# Fitting a minibinder to a helical face of acyl-CoA dehydrogenase

A face built from helices poses an awkward chemical problem. Its backbone is largely occupied with its own hydrogen bonds, so a binder must cover nonpolar patches while accommodating the polar side chains among them. Here that face belongs to acyl-CoA dehydrogenase from Ruegeria arenilitoris, and the binder has 64 residues in three helices. All structures and binding outcomes below come from computation, not measurement.

Target sequence: MAIDIARVSIASGCCGLMQAALDTALSYSKNRKMFGGKNLDLDGIQWMLGEVATDLEASKLLYRKAAESLGTPEGPLMAAHAKRFVPDAAVKAANTCTQVLGGMGLLQPYGLDRLSRLAQMLRIVDGTTEISRVVIGRALQKRAVTLPDLPVPKGFGETG

Starting binder sequence: MDEALDDLEFLFNYMLKPNKDKKKAVKKVYKIIKKAIKRYLGDDDDDDDDIDVEEFKKLIIKFR

The predicted pose of the binder on its target:
Amino acid sequence: MAIDIARVSIASGCCGLMQAALDTALSYSKNRKMFGGKNLDLDGIQWMLGEVATDLEASKLLYRKAAESLGTPEGPLMAAHAKRFVPDAAVKAANTCTQVLGGMGLLQPYGLDRLSRLAQMLRIVDGTTEISRVVIGRALQKRAVTLPDLPVPKGFGETG
Amino acid sequence: MDEALDDLEFLFNYMLKPNKDKKKAVKKVYKIIKKAIKRYLGDDDDDDDDIDVEEFKKLIIKFR
Repeated sequence: MAIDIARVSIASGCCGLMQAALDTALSYSKNRKMFGGKNLDLDGIQWMLGEVATDLEASKLLYRKAAESLGTPEGPLMAAHAKRFVPDAAVKAANTCTQVLGGMGLLQPYGLDRLSRLAQMLRIVDGTTEISRVVIGRALQKRAVTLPDLPVPKGFGETG
Repeated sequence: MDEALDDLEFLFNYMLKPNKDKKKAVKKVYKIIKKAIKRYLGDDDDDDDDIDVEEFKKLIIKFR
């Protein structure tokens, strides 16, 4: 119970981190001018930040579902899903936002270097990604036992 | 260690602004994560582990 609460809390903090990184990149991009327009008007920048925005929404839904599951039989599994996914998404978000700012993203006034370091730490504490994968894998093994066998097409997967 | 805790504080100061009406809940999550970092680094502080799970569920899902 206590470790699952900590894992959900870490995922929540990672979502805050992703929001901070995204807001920083948006604030920078909306005013930075390139030849003929603002940086945020560029399709490539919009696609990069759009991926961060989508990952953030997915991460919020996952950690909130894990929080709702605390104290139920599904609680440990849902906390493992959140801990496996959300810190990785936060690391990716910090890296993407740093790339949008280029060299400026490493400067102290923007704080993206601090967010990137923190995201890496949050991936490690209270269960590495590897530990979360073990929990999930065991749940999948249990589910697989309950599924019917599928017919295997002739010749498919039979060599070796 | 001090750098990770400083970075955590930096993040949580940012998180407080959009969650001013949930300041107590944000601080509770901050303490939980801080304790997790200290536990990983081998430096456990005083125990603050009386958590009302149902209250915690309701608060954390409302963060912006």

At the outset, the binder's first helix runs past the target's Arg114, Leu118 and Asp23. Its second helix covers the target's Ser9 and Met121, and its third meets the target's Tyr63 and Leu70. Each design makes one substitution in the incumbent, the best binder so far.

## R64N

The binder's last residue, Arg64, only grazes the target's Lys60. With R64N in place, the binder is predicted to outbind the starting design, and it becomes the incumbent.

Asn64 hydrogen-bonds to the backbone of the target's Ser12 and to its Tyr63, against which it also rests. Elsewhere, the binder's Val29 and Phe63 each give up a contact. A short amide can both donate and accept hydrogen bonds, and it probably anchors the chain end better than a long cation beside a lysine.

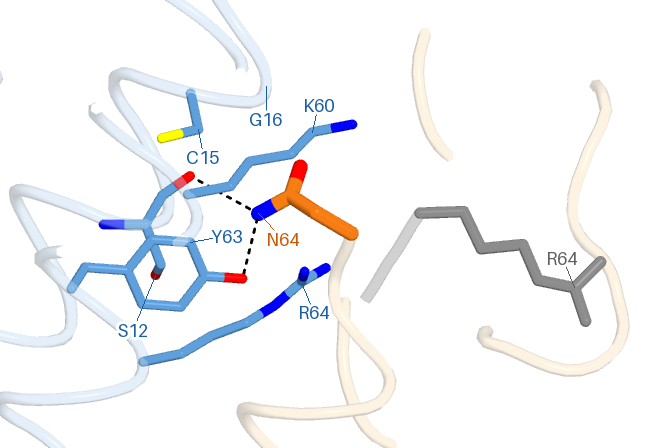
R64N, with the old side chain in gray, the new one in orange, and target residues including Ser12, Lys60 and Tyr63 in blue. Each close-up shows one of several predicted models, with close polar atoms joined by dashes; the text follows the consensus of the predictions, so the two can differ.

## N64Y

The next substitution replaces that asparagine, with its hydrogen bonds to the target's Ser12 and Tyr63, by tyrosine. As a result of N64Y, predicted affinity decreases, and Asn64 stays.

The ring lies against the target's Lys60 and Tyr63 but makes neither hydrogen bond. Taken with arginine, this suggests that a compact, well-placed polar group matters more here than size.

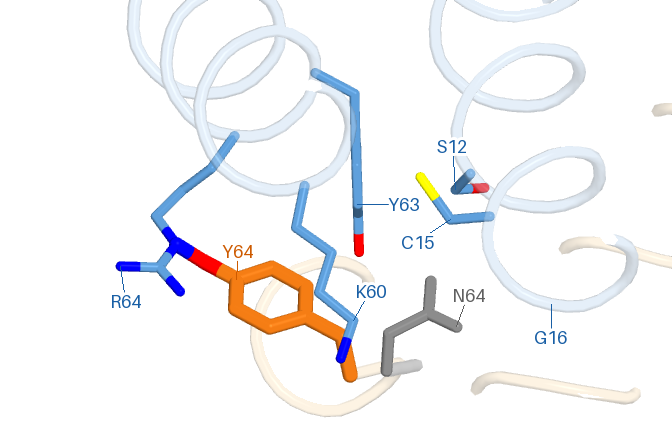
N64Y among the target's Ser12, Gly16, Lys60 and Tyr63.

## F63Q

The binder's Phe63 covers the target's Ser12 and Gly13. Introduced into the incumbent, F63Q produces a large loss in predicted binding and is discarded.

Gln63 merely brushes the target's Ser12 and Tyr63, and the binder's Ile60 and Asn64 both lose their hold on that serine. Small residues leave a shallow stretch on a helix, and a flat ring probably covers it in a way that also steadies the neighboring contacts.

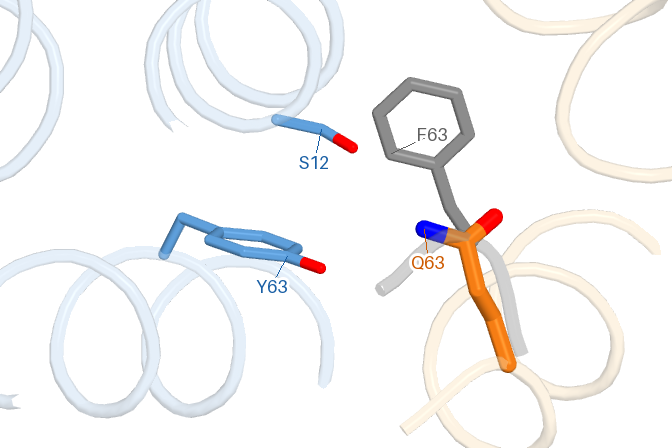
F63Q near the target's Ser12 and Tyr63, with the old binder superposed on the new pose.

## I61T

The binder's Ile61 makes only glancing contact with the target's Arg64. Following I61T, the modelled complex shows essentially unchanged binding, and isoleucine is retained.

Thr61 has no persistent partner, and the binder's Asn64 no longer rests against the target's Tyr63. Position 61 seems peripheral enough to tolerate a smaller, more polar residue.

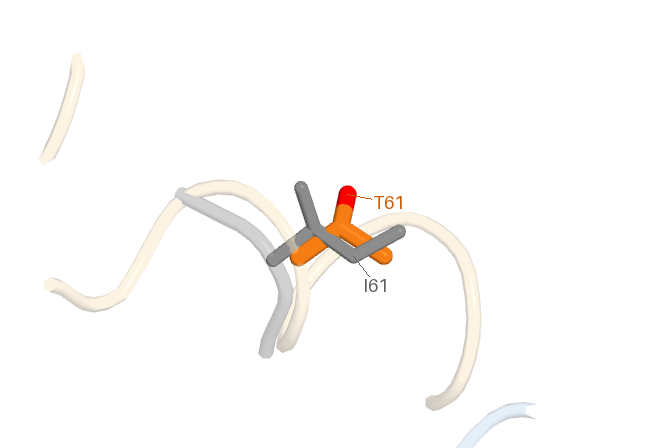
I61T, with no target residue near enough to be drawn.

## I60T

The binder's Ile60 sits against the target's Ser12 and Tyr63, and its backbone hydrogen-bonds to that tyrosine. With I60T, the binder is predicted to bind less tightly, so the incumbent stands.

Thr60 keeps both interactions with the target's Tyr63 but loses Ser12. Threonine is shorter than isoleucine and carries a hydroxyl, and this design alone cannot say which difference matters.

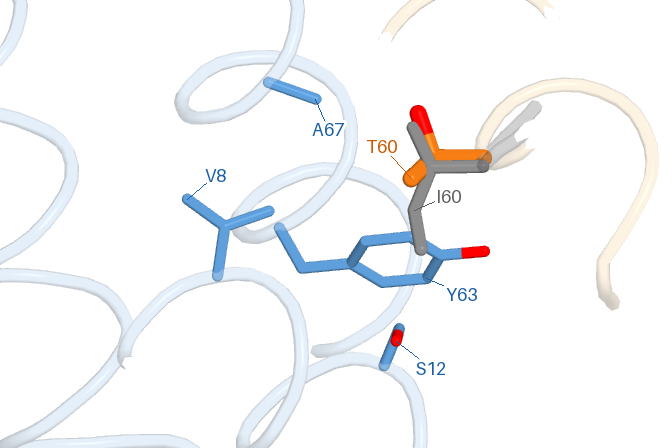
I60T beside the target's Val8, Ser12, Tyr63 and Ala67.

## F63E

Glutamate now replaces the binder's Phe63, the ring over the target's Ser12 and Gly13. With F63E in place, the binder is predicted to fall far short of the incumbent, and Phe63 remains.

Glu63 finds no lasting contact, and the binder's Ile60 and Asn64 again let go of the target's Ser12. Since neutral glutamine also fares very poorly, the missing ring is a likelier cause than the charge alone.

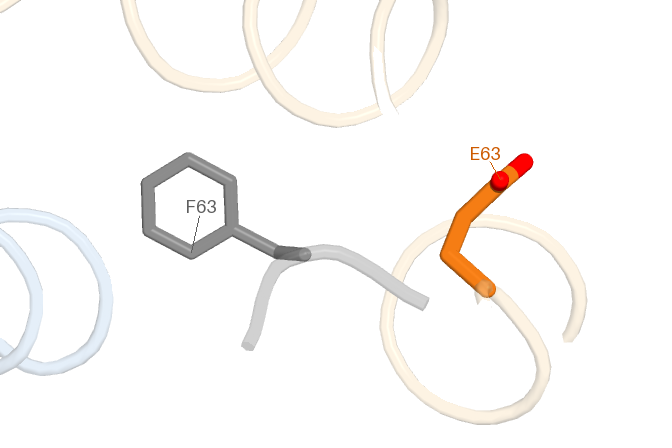
F63E, with the old binder superposed on the new pose and no target residue within drawing range.

## L8W

In the binder's first helix, Leu8 meets the target's Leu118. As a result of L8W, predicted affinity drops sharply, and the substitution is dropped.

Trp8 still touches the target's Leu118, so the contacts do not explain the loss. One possibility is that the bulky indole crowds a space suited to leucine.

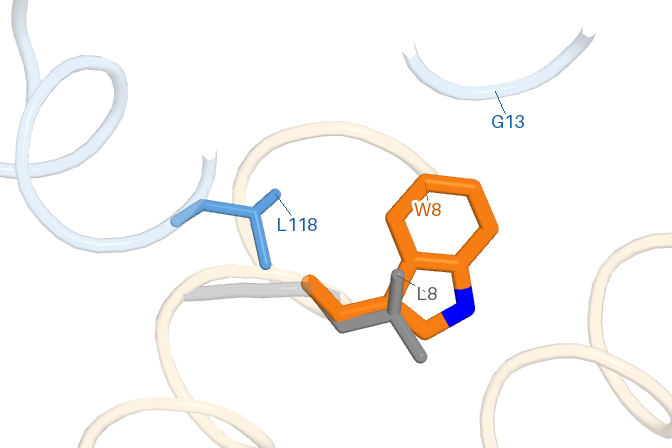
L8W near the target's Gly13 and Leu118.

## I32S

In the binder's second helix, Ile32 lies over the target's Ala6 and Ser9. Introduced into the incumbent, I32S produces a loss in predicted binding and is not kept.

Ser32 hydrogen-bonds to the target's Ser9 but gives up the packing against both residues. Water can already satisfy two hydroxyls, so pairing them probably earns less than burying an isoleucine.

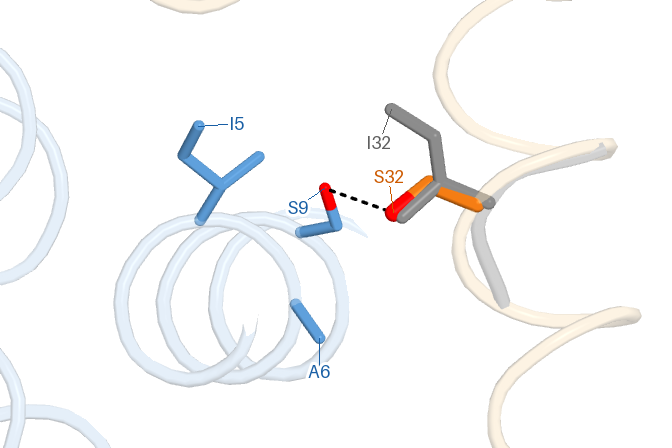
I32S facing the target's Ile5, Ala6 and Ser9.

## L8Y

Tyrosine takes the place of the binder's Leu8, against the target's Leu118. Following L8Y, the complex shows impaired binding in the prediction, and Leu8 stays.

Tyr8 keeps that contact, while the binder's adjacent Asp7 loses its own with the same leucine. The penalty is milder than for the larger tryptophan, which is consistent with limited room at this position.

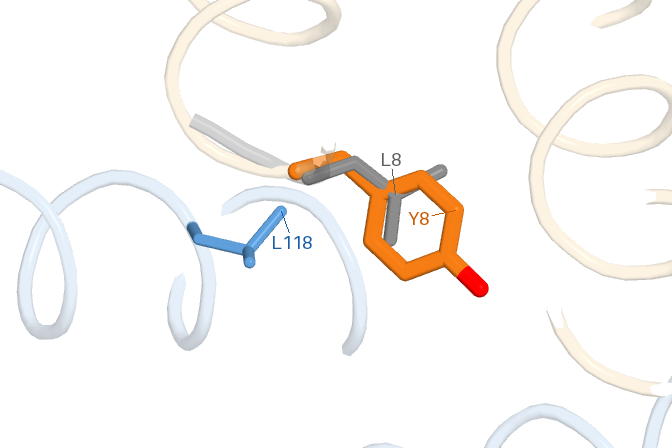
L8Y next to the target's Leu118.

## E3R

The binder's Glu3 forms a salt bridge with the target's Arg117, and this substitution reverses its charge. With E3R, the binder is expected to bind about as tightly, leaving the incumbent unchanged.

Arg3 settles on no target residue. A salt bridge near the end of a helix is probably exposed to water and worth little, and a flexible arginine can turn away from a like charge.

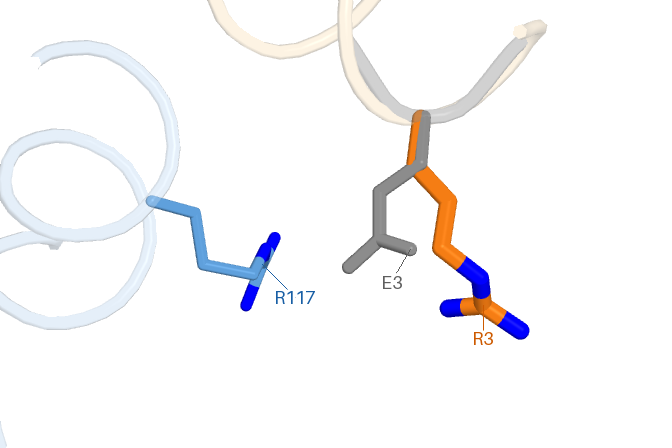
E3R near the target's Arg117.

## P18R

The binder's Pro18, late in the first helix, has no consistent contact with the target. With P18R in place, the binder is predicted to outbind the incumbent. This design, carrying R64N/P18R, takes over.

Arg18 lies along the target's Gln19 and forms a salt bridge with its Asp23. Those contacts may help, but the substitution also removes a proline, which cannot donate a helical backbone hydrogen bond. Either effect could account for the gain.

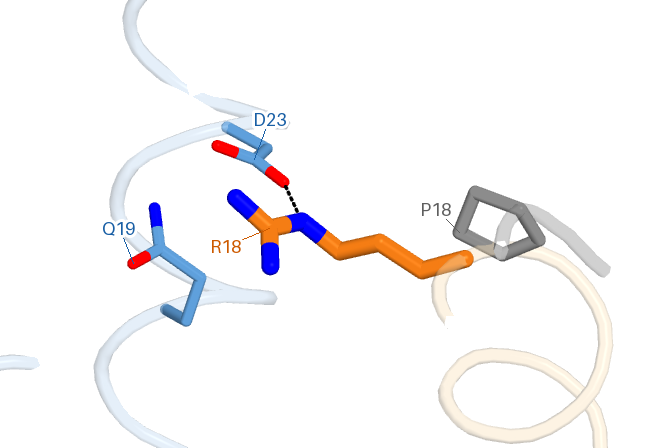
P18R with the target's Gln19 and Asp23.

## A4I

The binder's Ala4 touches the target's Met121. As a result of A4I, predicted affinity holds roughly steady, and alanine is kept.

Ile4 reaches the target's Arg117 and Leu118 as well as Met121. There is evidently room for it, but the broader contact brings no clear benefit, perhaps because isoleucine favors a helix less than alanine does.

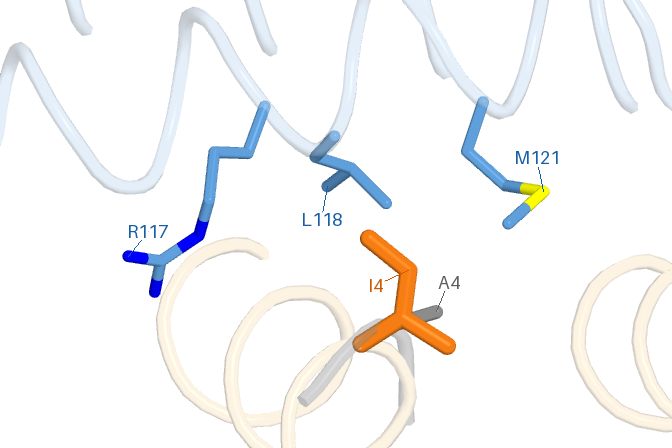
A4I against the target's Arg117, Leu118 and Met121.

## I60V

Valine shortens the binder's Ile60, which contacts the target's Ser12 and Tyr63, by one carbon. Introduced into the incumbent, I60V produces no net change in predicted binding and is not adopted.

Val60 keeps the backbone hydrogen bond to the target's Tyr63, but its packing shifts to the target's Val8. Nearby, the binder's Asn64 gains a hydrogen bond to the backbone of the target's Gly16. Valine and threonine are similar in shape and both lose the Ser12 contact, so threonine's penalty probably comes from its polarity, although the two are tested in slightly different incumbents.

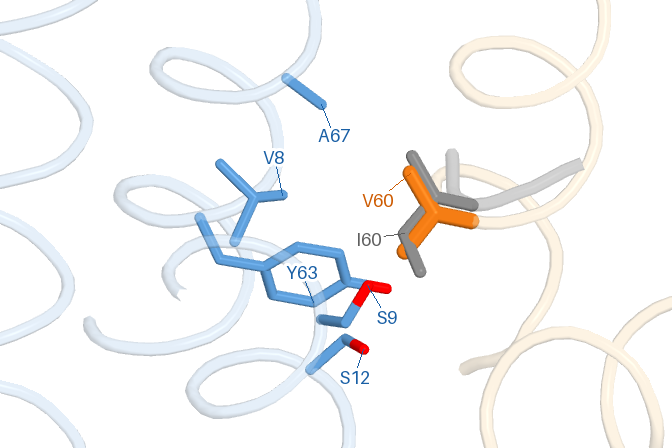
I60V among the target's Val8, Ser12, Tyr63 and Ala67.

## D6S

The binder's Asp6 hydrogen-bonds through its backbone to the target's Arg114. Following D6S, the computed binding of the complex is about the same, and Asp6 remains.

Ser6 preserves that bond and adds another to the same arginine. The backbone interaction needs no particular side chain, and the new bond may simply offset the lost negative charge.

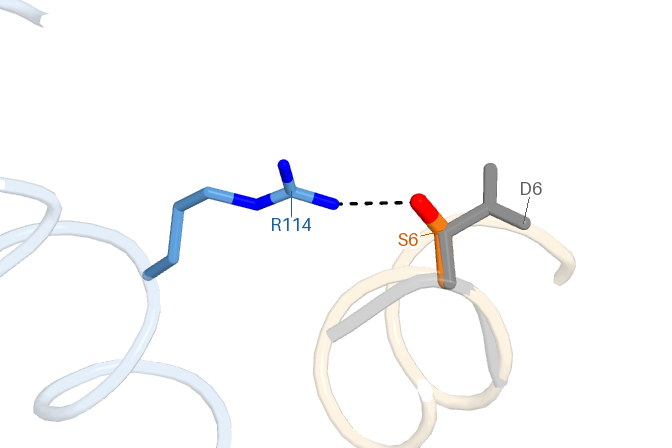
D6S beside the target's Arg114.

## D21K

The binder's Asp21 sits in the loop after the first helix, with no regular target partner. With D21K, the binder is predicted to bind just about as tightly, and the incumbent carries on.

Lys21 is equally unengaged, which probably explains why reversing the charge matters so little.

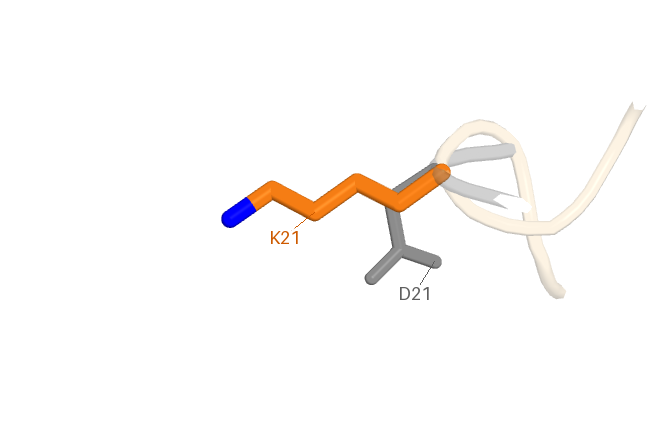
D21K, with no target residue close enough to appear.

## Y14K

The binder's Tyr14 rests on the target's Ala20 and Asp23 and hydrogen-bonds to the aspartate. With Y14K in place, the binder is predicted to roughly match the incumbent, which keeps its tyrosine.

Lys14 only skims the target's Ala20, while the binder's Glu3 picks up its salt bridge to the target's Arg117 again. The tyrosine's contacts seem dispensable here, possibly because the binder's Arg18 also engages that aspartate.

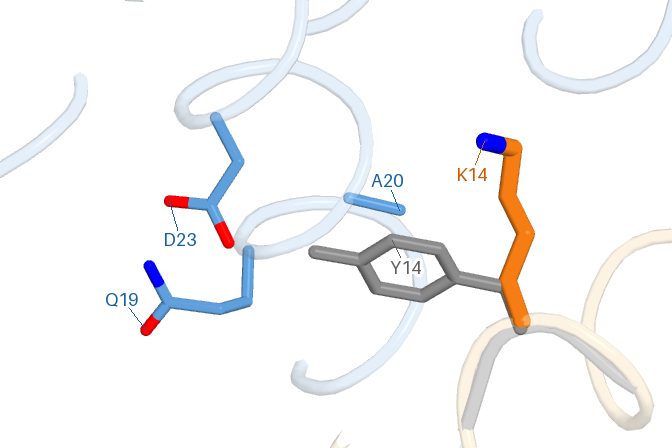
Y14K near the target's Gln19, Ala20 and Asp23.

## R18N

Asparagine replaces the binder's Arg18, which touches the target's Gln19 and pairs with its Asp23. As a result of R18N, predicted affinity holds at about the same level, and Arg18 is retained.

Asn18 keeps neither contact. This changes the reading of P18R: if the salt bridge can go at no clear cost, the earlier gain more likely comes from removing proline.

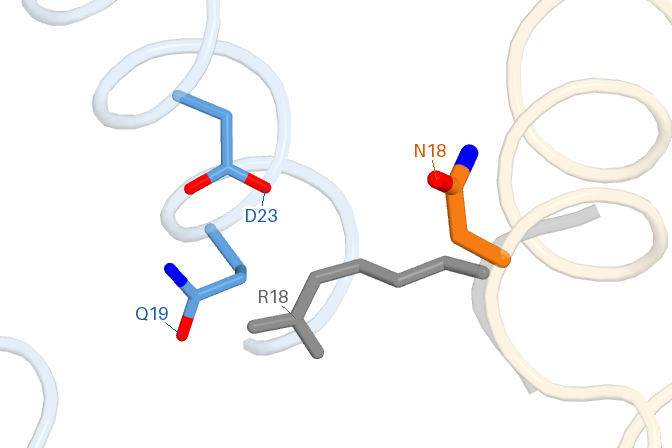
R18N with the target's Gln19 and Asp23.

## F10Y

The binder's Phe10 nestles against the target's Gly111, Arg114 and Leu115. Introduced into the incumbent, F10Y makes no appreciable difference to predicted binding and is not carried forward.

Tyr10 touches the same residues. The ring presumably does the work, and the added hydroxyl is accommodated without gaining a partner.

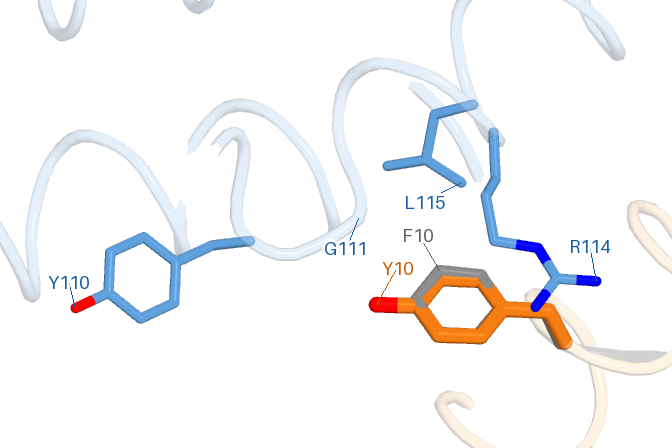
F10Y among the target's Tyr110, Gly111, Arg114 and Leu115.

## The final design: R64N/P18R

The best design overall carries R64N/P18R. It is predicted to bind far better than the starting binder, and its interface is modelled with confidence.

Final binder sequence: MDEALDDLEFLFNYMLKRNKDKKKAVKKVYKIIKKAIKRYLGDDDDDDDDIDVEEFKKLIIKFN

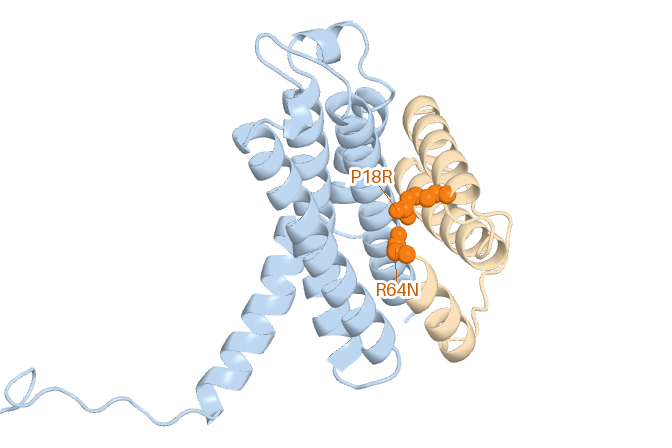
The whole final complex, with the target in pale blue, the binder in pale orange, and the side chains changed by R64N/P18R as orange spheres.

## What this target wants from a binder

The predictions favor close nonpolar cover over the small residues of the target's first helix. That means phenylalanine at binder position 63, over the target's Ser12, and isoleucine at position 32, over its Ala6 and Ser9. Binder position 60 takes isoleucine or valine. The polar replacements tried at these positions all weaken predicted binding, most severely at 63.

The predictions also favor leucine at binder position 8, against the target's Leu118, and a compact hydrogen-bonding residue, asparagine, at position 64, by the target's Ser12 and Tyr63. Aromatic rings are best avoided at position 8, as are arginine and tyrosine at 64. At binder position 18, avoiding proline appears to matter more than supplying a charge.

Binder position 10 accepts phenylalanine or tyrosine, and positions 3, 4, 6, 14, 21 and 61 each tolerate the one substitution tried. Other contacts, such as the binder's Asp7 with the target's Arg114 and Arg117, or its Tyr40 with the target's Met121, Ile124 and Val125, remain untested, so the cautious choice is to preserve them.